# Fitting a two-helix minibinder to a Nostocales HTH protein

An interface that mixes greasy and charged groups poses a double problem: nonpolar surface must be covered, and polar groups that lose their water need new partners. This site, on an HTH cro/C1-type domain-containing protein from Nostocales, was such a mixture, with leucines and aromatic rings among glutamates and basic side chains.

Target sequence: MLIHKCFDETLKKYRITGAVLSRHVGVSPSHVSQFRNGKGGAVSHTTLEQMLEALEELAPGSRLYFCLLLAGKNPVDFLASSQNPDLRELVVSATPAEKAEILNTIANWVVNSKDEPIKNKVELELAG

Starting binder: SEEEERMRDLRHKRRIFVIVAEKSRRAAEQAKRDGDPAAYRQALAQLNFSLVLIEEVEEQMAQ

This is the structural model for those sequences.
Amino acid sequence: MLIHKCFDETLKKYRITGAVLSRHVGVSPSHVSQFRNGKGGAVSHTTLEQMLEALEELAPGSRLYFCLLLAGKNPVDFLASSQNPDLRELVVSATPAEKAEILNTIANWVVNSKDEPIKNKVELELAG
Amino acid sequence: SEEEERMRDLRHKRRIFVIVAEKSRRAAEQAKRDGDPAAYRQALAQLNFSLVLIEEVEEQMAQ
């Protein structure tokens, strides 16, 4: 699927209007419209980074939804199966330094966290 | 030409996934500073999935 189509599908899924996104990013609404329709030519990496950050701020989980579409996945099916061993094995691909930092941070939170599970946005959407 | 286009598409996708992984790592650091376990878990989940997608696209590039 083309990048601009993945972006447009993501905005529709999370009910983010081009007006809201453009205001949040600080670009014109026509710039957003041209990108969604594939008419604006190449988007700078800086602008793309800003749009992806705005997506996540406006709708947590939407940035990942976009990436899954771009990878040719069905985001609902893929995330529903995310507890499968294949995804767990892929966490192992982090660098040793990244693994150590993640483990230390999680350990600190386990010591200080309540025993109540924290729902993520994807689980809430699947339940709805 | 088709192979060149395929490789350009894969490199572009990989770059996007790397951007998302970097943003996810920074979001995890921010959540740690804020003392926000929910945001930290969210950021780690996104980092994990973006690393999965990077590995997959790198495998496709090696074909």
């Amino acid at each position: 699927m083309l990048i601009h189509k993945c972006f447009d599908e993501t905005l529709k899924k999370y009910r983010i209007t081009g007006a809201v996104l453009s205001r949040h990013v600080g670009v014109s609404p026509s710039h957003v419209s041209q990108f969604r329709n594939g008419k604006g030519g190449a988007v700078s990496h800086t602008t793309l980074e800003q749009m992806l950050e705005a997506l996540e701020e406006l709708a947590p989980g939407s940035r990942l939804y976009f990436c899954l579409l771009l990878a040719g996945k069905n985001p609902v099916d893929f995330l529903a199966s995310s507890q499968n061993p294949d995804l767990r094995e892929l966490v192992v691909s982090a660098t040793p330094a990244e693994k150590a930092e993640i483990l230390n941070t999680i350990a600190n939170w386990v010591v200080n966290s309540k025993d109540e599970p924290i729902k993520n946005k994807v689980e809430l959407e699947l339940a709805g | 030409s088709e192979e060149e286009e395929r490789m350009r598409d894969l490199r572009h996708k990989r770059r996007i996934f790397v951007i998302v992984a970097e943003k996810s790592r920074r979001a995890a650091e921010q959540a740690k500073r804020d003392g926000d376990p929910a945001a930290y878990r969210q950021a780690l989940a996104q980092l994990n999935f973006s690393l999965v997608l990077i590995e997959e696209v790198e495998e496709q590039m090696a074909q």

All structures and outcomes here came from computational prediction, and none was measured at the bench. Each mutant was compared with the template, meaning the best design up to that point. Residues belong to the binder unless identified as the target's.

## p.Glu56Ile

The p.Glu56Ile mutant was predicted to bind worse. Glu56, on helix 2, had formed a salt bridge with target Lys73, and the mutant could not be placed reliably. Isoleucine cannot pair with a charge, which probably explained the loss.

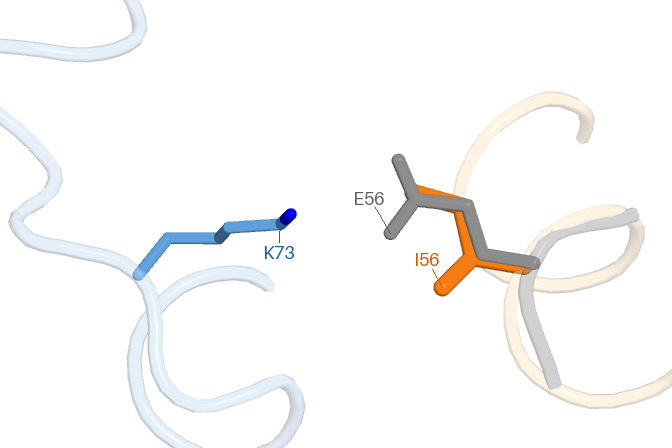
p.Glu56Ile overlaid on the template pose near target Lys73, with the old side chain gray, the new one orange and target residues blue. The close-ups each come from a single predicted structure, whose polar contacts are dashed; a bond that most other predictions lack is treated as absent in the text.

## p.Lys32Glu and p.Leu53Pro

Together, p.Lys32Glu and p.Leu53Pro weakened predicted binding. Lys32 on helix 1 had rested against target Thr105, and Leu53 on helix 2 against target Cys67, Leu68 and Ala71. No dependable pose remained. Either the charge reversal or a helix-disrupting proline could have been responsible.

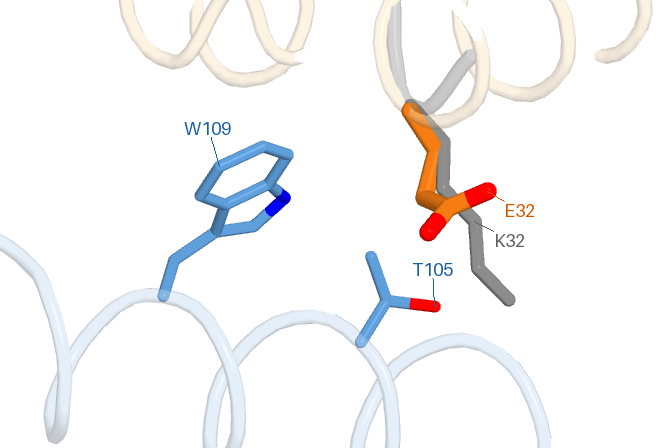
p.Lys32Glu overlaid on the template pose near target Thr105 and Trp109.

## p.Lys13Asn

With p.Lys13Asn, the binder was predicted to bind more weakly. Lys13 on helix 1 had lain against target Leu70, while the mutant's placement was uncertain. Lysine's long hydrocarbon stem can cover a leucine, something short, polar asparagine probably did poorly.

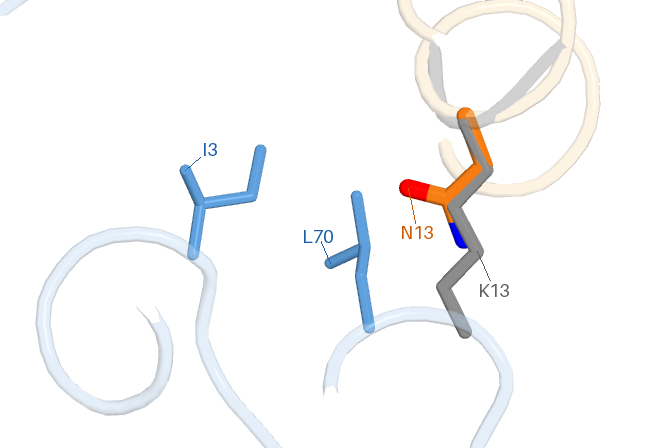
p.Lys13Asn overlaid on the template pose near target Ile3 and Leu70.

## p.Phe49Trp

The larger ring of p.Phe49Trp was predicted to make binding worse. Phe49 on helix 2 had nestled among target Leu64, Phe78 and Ser82. The mutant had no trustworthy pose, perhaps because the indole was too bulky for that space.

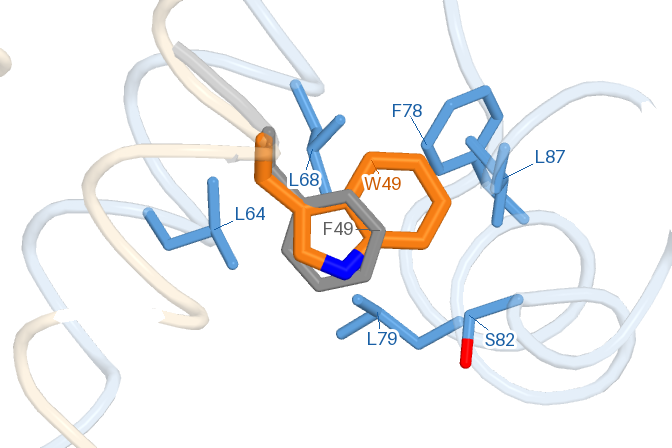
p.Phe49Trp overlaid on the template pose near target Leu64, Phe78 and Ser82.

## p.Val52Met and p.Glu55Lys

The mutant combining p.Val52Met and p.Glu55Lys was predicted to bind far more tightly and became the template. On helix 2, Val52 had lacked a stable partner, whereas the longer Met52 reached target Phe78. Glu55 had only grazed target Ser93, and Lys55 made no lasting contact.

The binder also shifted, parting Tyr40 from target Trp109 and Leu53 from target Ala71. Methionine against an aromatic ring was a plausible benefit, but neither mutation was tested alone.

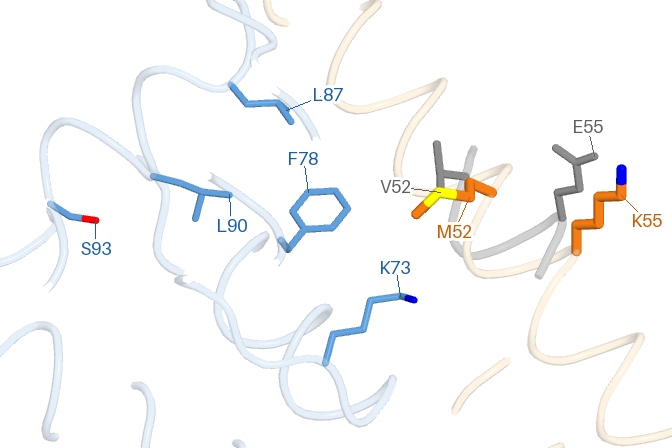
p.Val52Met and p.Glu55Lys with target Lys73, Phe78 and Ser93.

## p.Gln46Leu

Predicted binding became far weaker with p.Gln46Leu. Gln46 on helix 2 had hydrogen-bonded to target Arg63, and the leucine mutant found no convincing placement. A purely nonpolar side chain probably suited these charged surroundings badly.

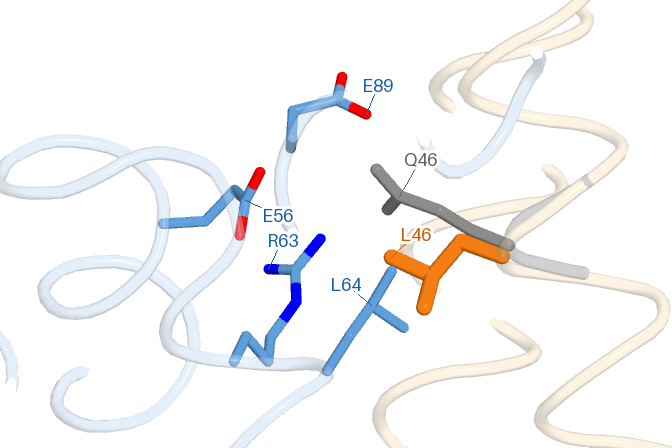
p.Gln46Leu overlaid on the template pose near target Glu56 and Arg63.

## p.Ala45His

The p.Ala45His mutant was predicted to bind better and was carried forward. Ala45 on helix 2 had just brushed target Asn84, Asp86 and Leu87, whereas histidine settled against Pro85 in a target loop. The pose shifted, bringing Pro37 onto target Trp109 and Tyr40 onto target Thr105 and Trp109. Both the longer reach and this reseating may have helped.

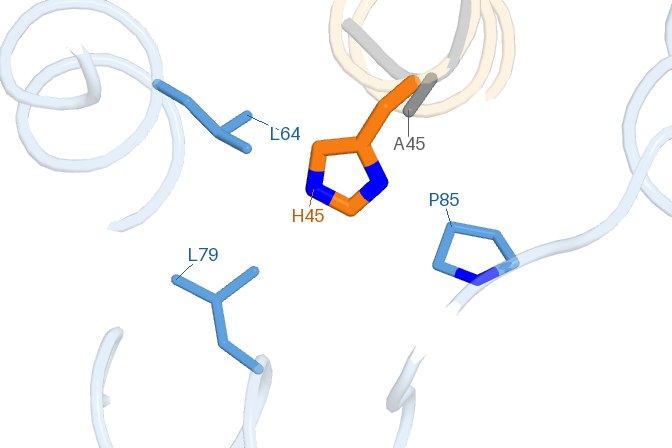
p.Ala45His near target Leu79 and Pro85, with the old binder overlaid on the new pose.

## p.Leu53Thr

On its own, p.Leu53Thr was predicted to bind worse. Leu53 had covered target Cys67 and Ala71, but threonine scarcely reached the latter. The binder moved, gaining some packing elsewhere but losing the Gln46 hydrogen bond to target Arg63 and the Met52 contact with target Phe78. Threonine was probably too short and polar for this patch.

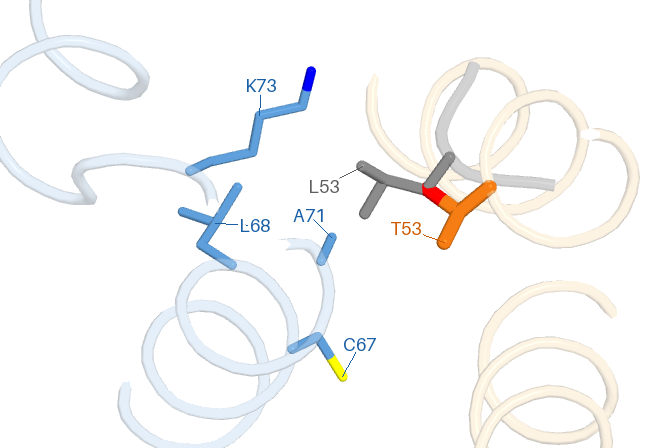
p.Leu53Thr with target Cys67, Leu68 and Ala71.

## p.Ile16Leu

The isomeric swap p.Ile16Leu was predicted to bind far more weakly. Ile16 on helix 1 had contacted target Ile3 and Leu70. Leucine met target Leu48 instead, and Ile19 lost target Leu52. Since size and greasiness were essentially unchanged, the position of the side chain's branch seemed to matter.

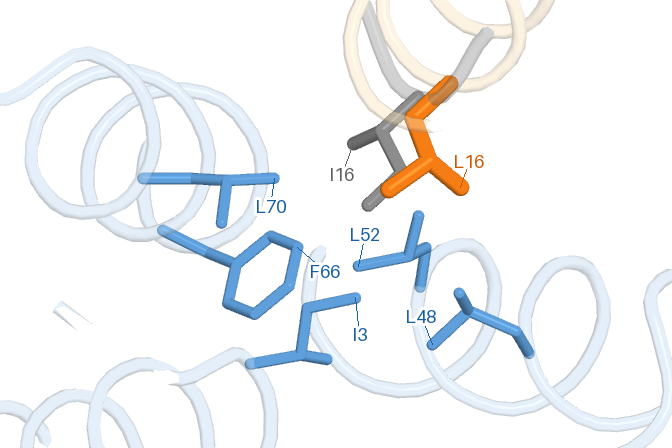
p.Ile16Leu with target Ile3, Leu48 and Leu70.

## p.Ile16Ala and p.Phe49Met

Pairing p.Ile16Ala with p.Phe49Met gave a mutant predicted to bind far worse. Ile16 had engaged target Ile3 and Leu70, and Phe49 target Leu64, Phe78 and Ser82, but the mutant's pose was unreliable. Alanine removed bulk and methionine replaced a rigid ring with a flexible chain; their effects could not be separated.

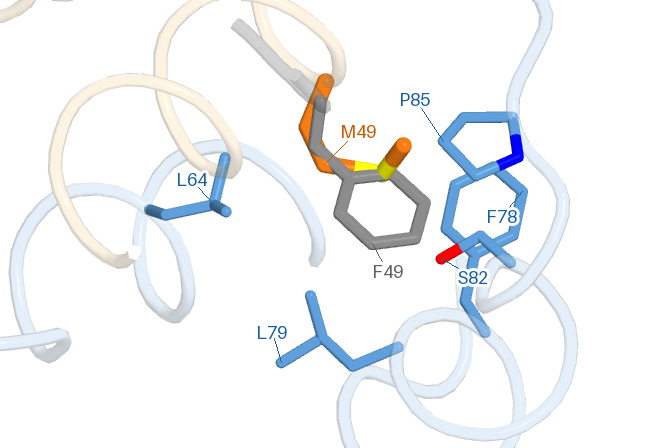
p.Phe49Met with target Leu64, Phe78 and Ser82.

## p.His45Arg and p.Gln46Asp

The combination of p.His45Arg and p.Gln46Asp was predicted to bind about as well as the template, which was kept. Arginine preserved the contact with target Pro85. Asp46 gave up the hydrogen bond to target Arg63 and sat near the like-charged target Glu56, while Lys23 gained contact with target Glu49. Polarity at position 46 may have mattered more than that particular bond, though compensation by Arg45 remained possible.

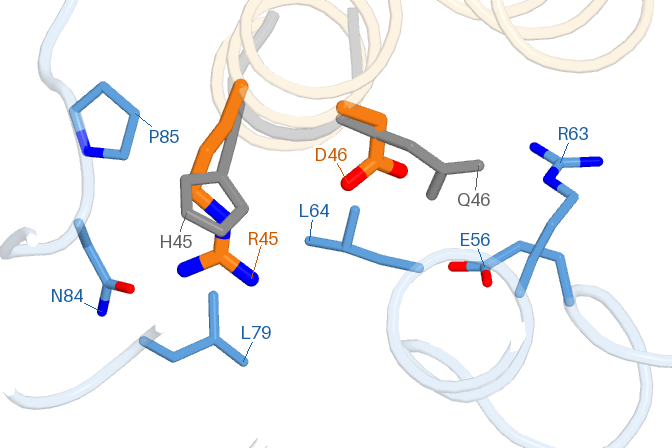
p.His45Arg and p.Gln46Asp with target Glu56, Arg63 and Pro85.

## p.Lys23Tyr

Much weaker binding was predicted for p.Lys23Tyr. Lys23 on helix 1 had leaned on target Arg63, and with tyrosine no credible pose emerged. A broad, stiff ring may have fitted poorly among the charged side chains there.

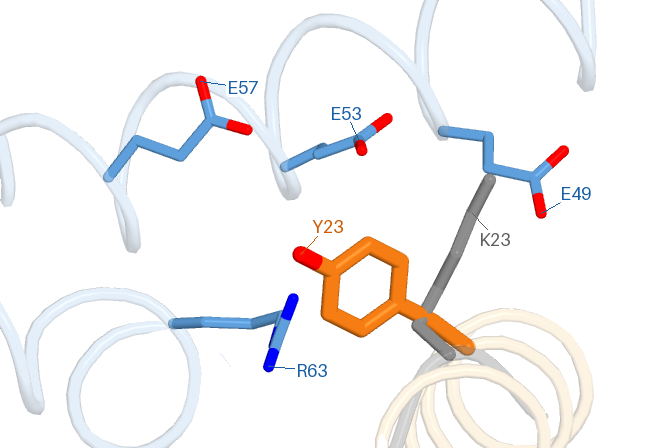
p.Lys23Tyr with target Glu49, Glu53 and Arg63.

## p.Lys23Gln

At the same position, p.Lys23Gln was predicted to bind more tightly and became the template. Where lysine had simply touched target Arg63, glutamine hydrogen-bonded to target Arg63, Glu53 and the backbone of Glu49. Ile16 and Val20 also gained target Leu52, and Leu47 gained target Leu90. A neutral amide both donates and accepts hydrogen bonds, which probably suited a spot bearing both charges.

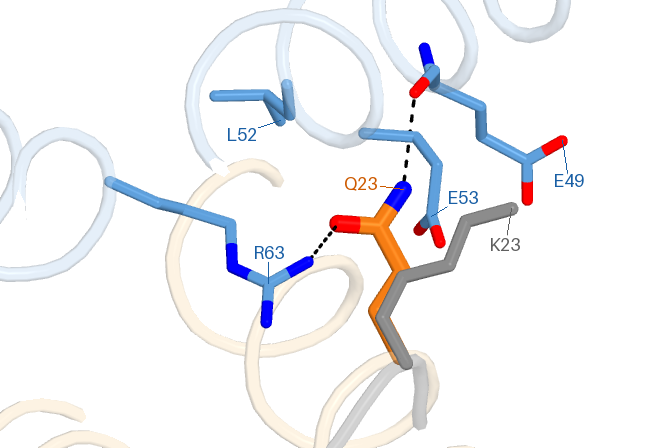
p.Lys23Gln with target Glu49, Glu53 and Arg63.

## p.Phe17Ala

Trimming a ring with p.Phe17Ala produced a mutant predicted to bind worse. Phe17 on helix 1 had spread across target Cys67, Leu70 and Ala71, whereas alanine held no steady contact. Neighbors on helix 1 found new partners, but Leu47, Phe49 and Met52 lost packing. The ring apparently supplied coverage that a methyl group could not.

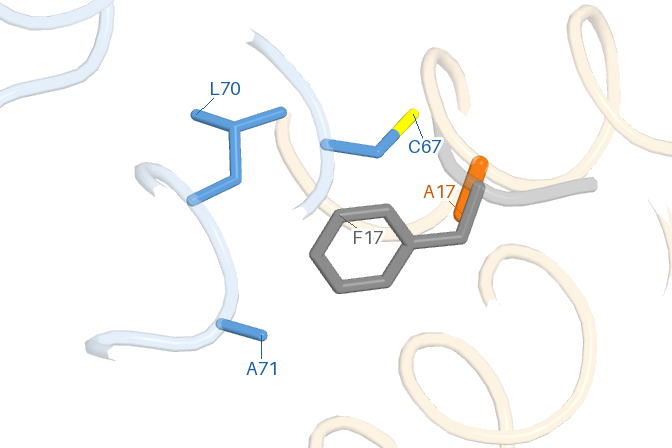
p.Phe17Ala with target Cys67, Leu70 and Ala71.

## p.Ile19Thr

Predicted binding hardly changed with p.Ile19Thr, and the template stood. Ile19 on helix 1 had touched target His45, Leu48, Glu49 and Leu52. Threonine kept target Glu49 and hydrogen-bonded to target His45, perhaps offsetting the packing lost here and at Ile16, Val20 and Leu47.

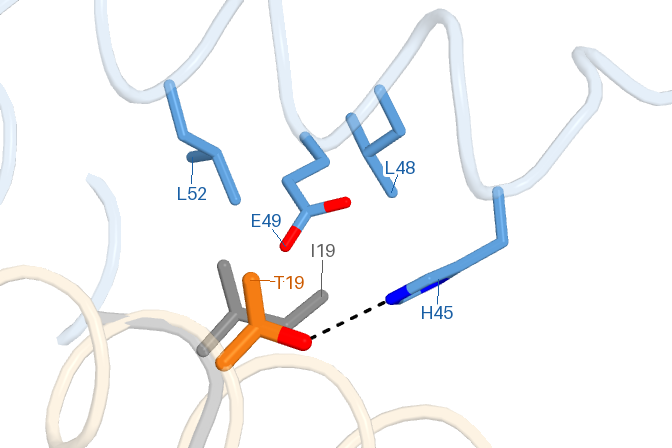
p.Ile19Thr with target His45, Leu48, Glu49 and Leu52.

## p.Tyr40Phe

The p.Tyr40Phe mutant was predicted to bind about equally well and was not adopted. On helix 2, the ring stayed on target Thr105 but exchanged target Trp109 for Ile106. Leu44 changed partners, and the salt bridges from Arg25 and Lys32 to target Glu98 and Glu101 disappeared. Neither the hydroxyl nor those bridges seemed essential.

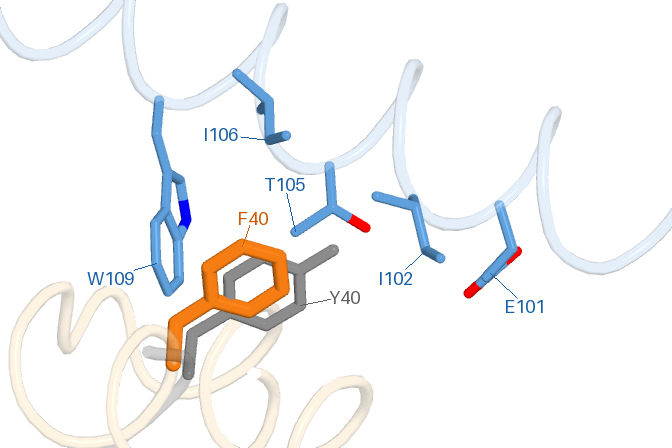
p.Tyr40Phe with target Thr105, Ile106 and Trp109.

## p.Asn48Asp

Adding a charge through p.Asn48Asp left predicted binding similar, so the template stayed. Asn48 on helix 2 had contacted target Pro85, Glu89 and Leu90, hydrogen-bonding to the last one's backbone. Aspartate kept only the packing against target Leu90, and Phe49 lost target Pro85. The contacts did not explain why this cost so little.

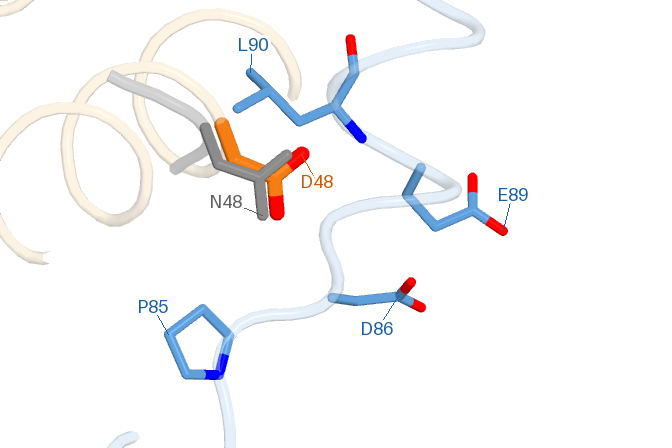
p.Asn48Asp with target Pro85, Glu89 and Leu90.

## p.Lys32Arg

The p.Lys32Arg mutant was predicted to bind much like the template and did not replace it. Lys32 had formed a salt bridge with target Glu101 and a hydrogen bond to target Thr105. Arginine merely rested on the threonine, while Asn48 gained a hydrogen bond to target Ser93 and Leu47 and Phe49 lost some packing. Lysine's polar contacts again appeared dispensable.

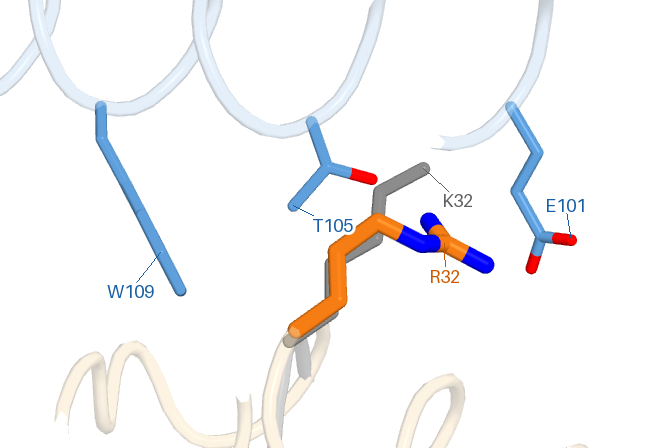
p.Lys32Arg with target Glu101, Thr105 and Trp109.

## p.Leu44Phe

No clear change in binding was predicted for p.Leu44Phe, and the template was retained. Leu44 on helix 2 had touched target Leu90 and Ile102. Phenylalanine found no consistent partner, and Leu47 also lost target Leu90, suggesting that this patch contributed little.

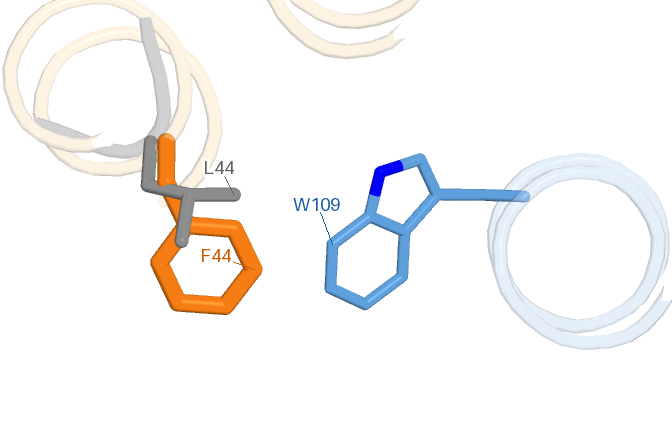
p.Leu44Phe near target Trp109, with the old binder overlaid on the new pose.

## The resulting design

The best design carried p.Lys23Gln, p.Ala45His, p.Val52Met and p.Glu55Lys. It had a confidently modelled interface and was predicted to bind far better than the starting binder.

Final sequence: SEEEERMRDLRHKRRIFVIVAEQSRRAAEQAKRDGDPAAYRQALHQLNFSLMLIKEVEEQMAQ

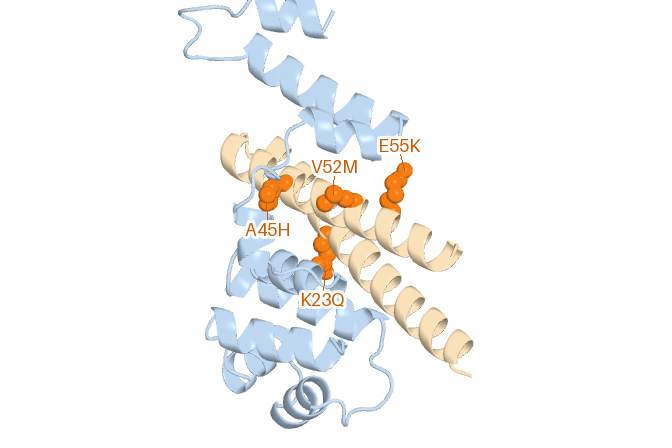
The final complex, with the target pale blue, the binder pale orange and side chains that differ from the start as orange spheres.

## What this target wants from a binder

The predictions favored closely fitted nonpolar side chains: Ile16 against target Ile3 and Leu70, Phe17 and Leu53 around target Cys67, and Phe49 against target Leu64 and Phe78. The long stem of Lys13 appeared useful over target Leu70, as did a side chain at position 45 that reached target Pro85. Met52 on target Phe78 was favored as a pair with Lys55.

Near the target's charges, the predictions favored polar partners: Gln23 between target Glu53 and Arg63, a polar residue at position 46, and Glu56 opposite target Lys73. Positions 19, 32, 40, 44 and 48 tolerated the single substitutions tried.

The changes to avoid, by these predictions, were shortening the side chains at 13, 17 or 53, moving the branch at 16, enlarging the ring at 49, and placing tyrosine at 23 or purely greasy residues at 46 or 56.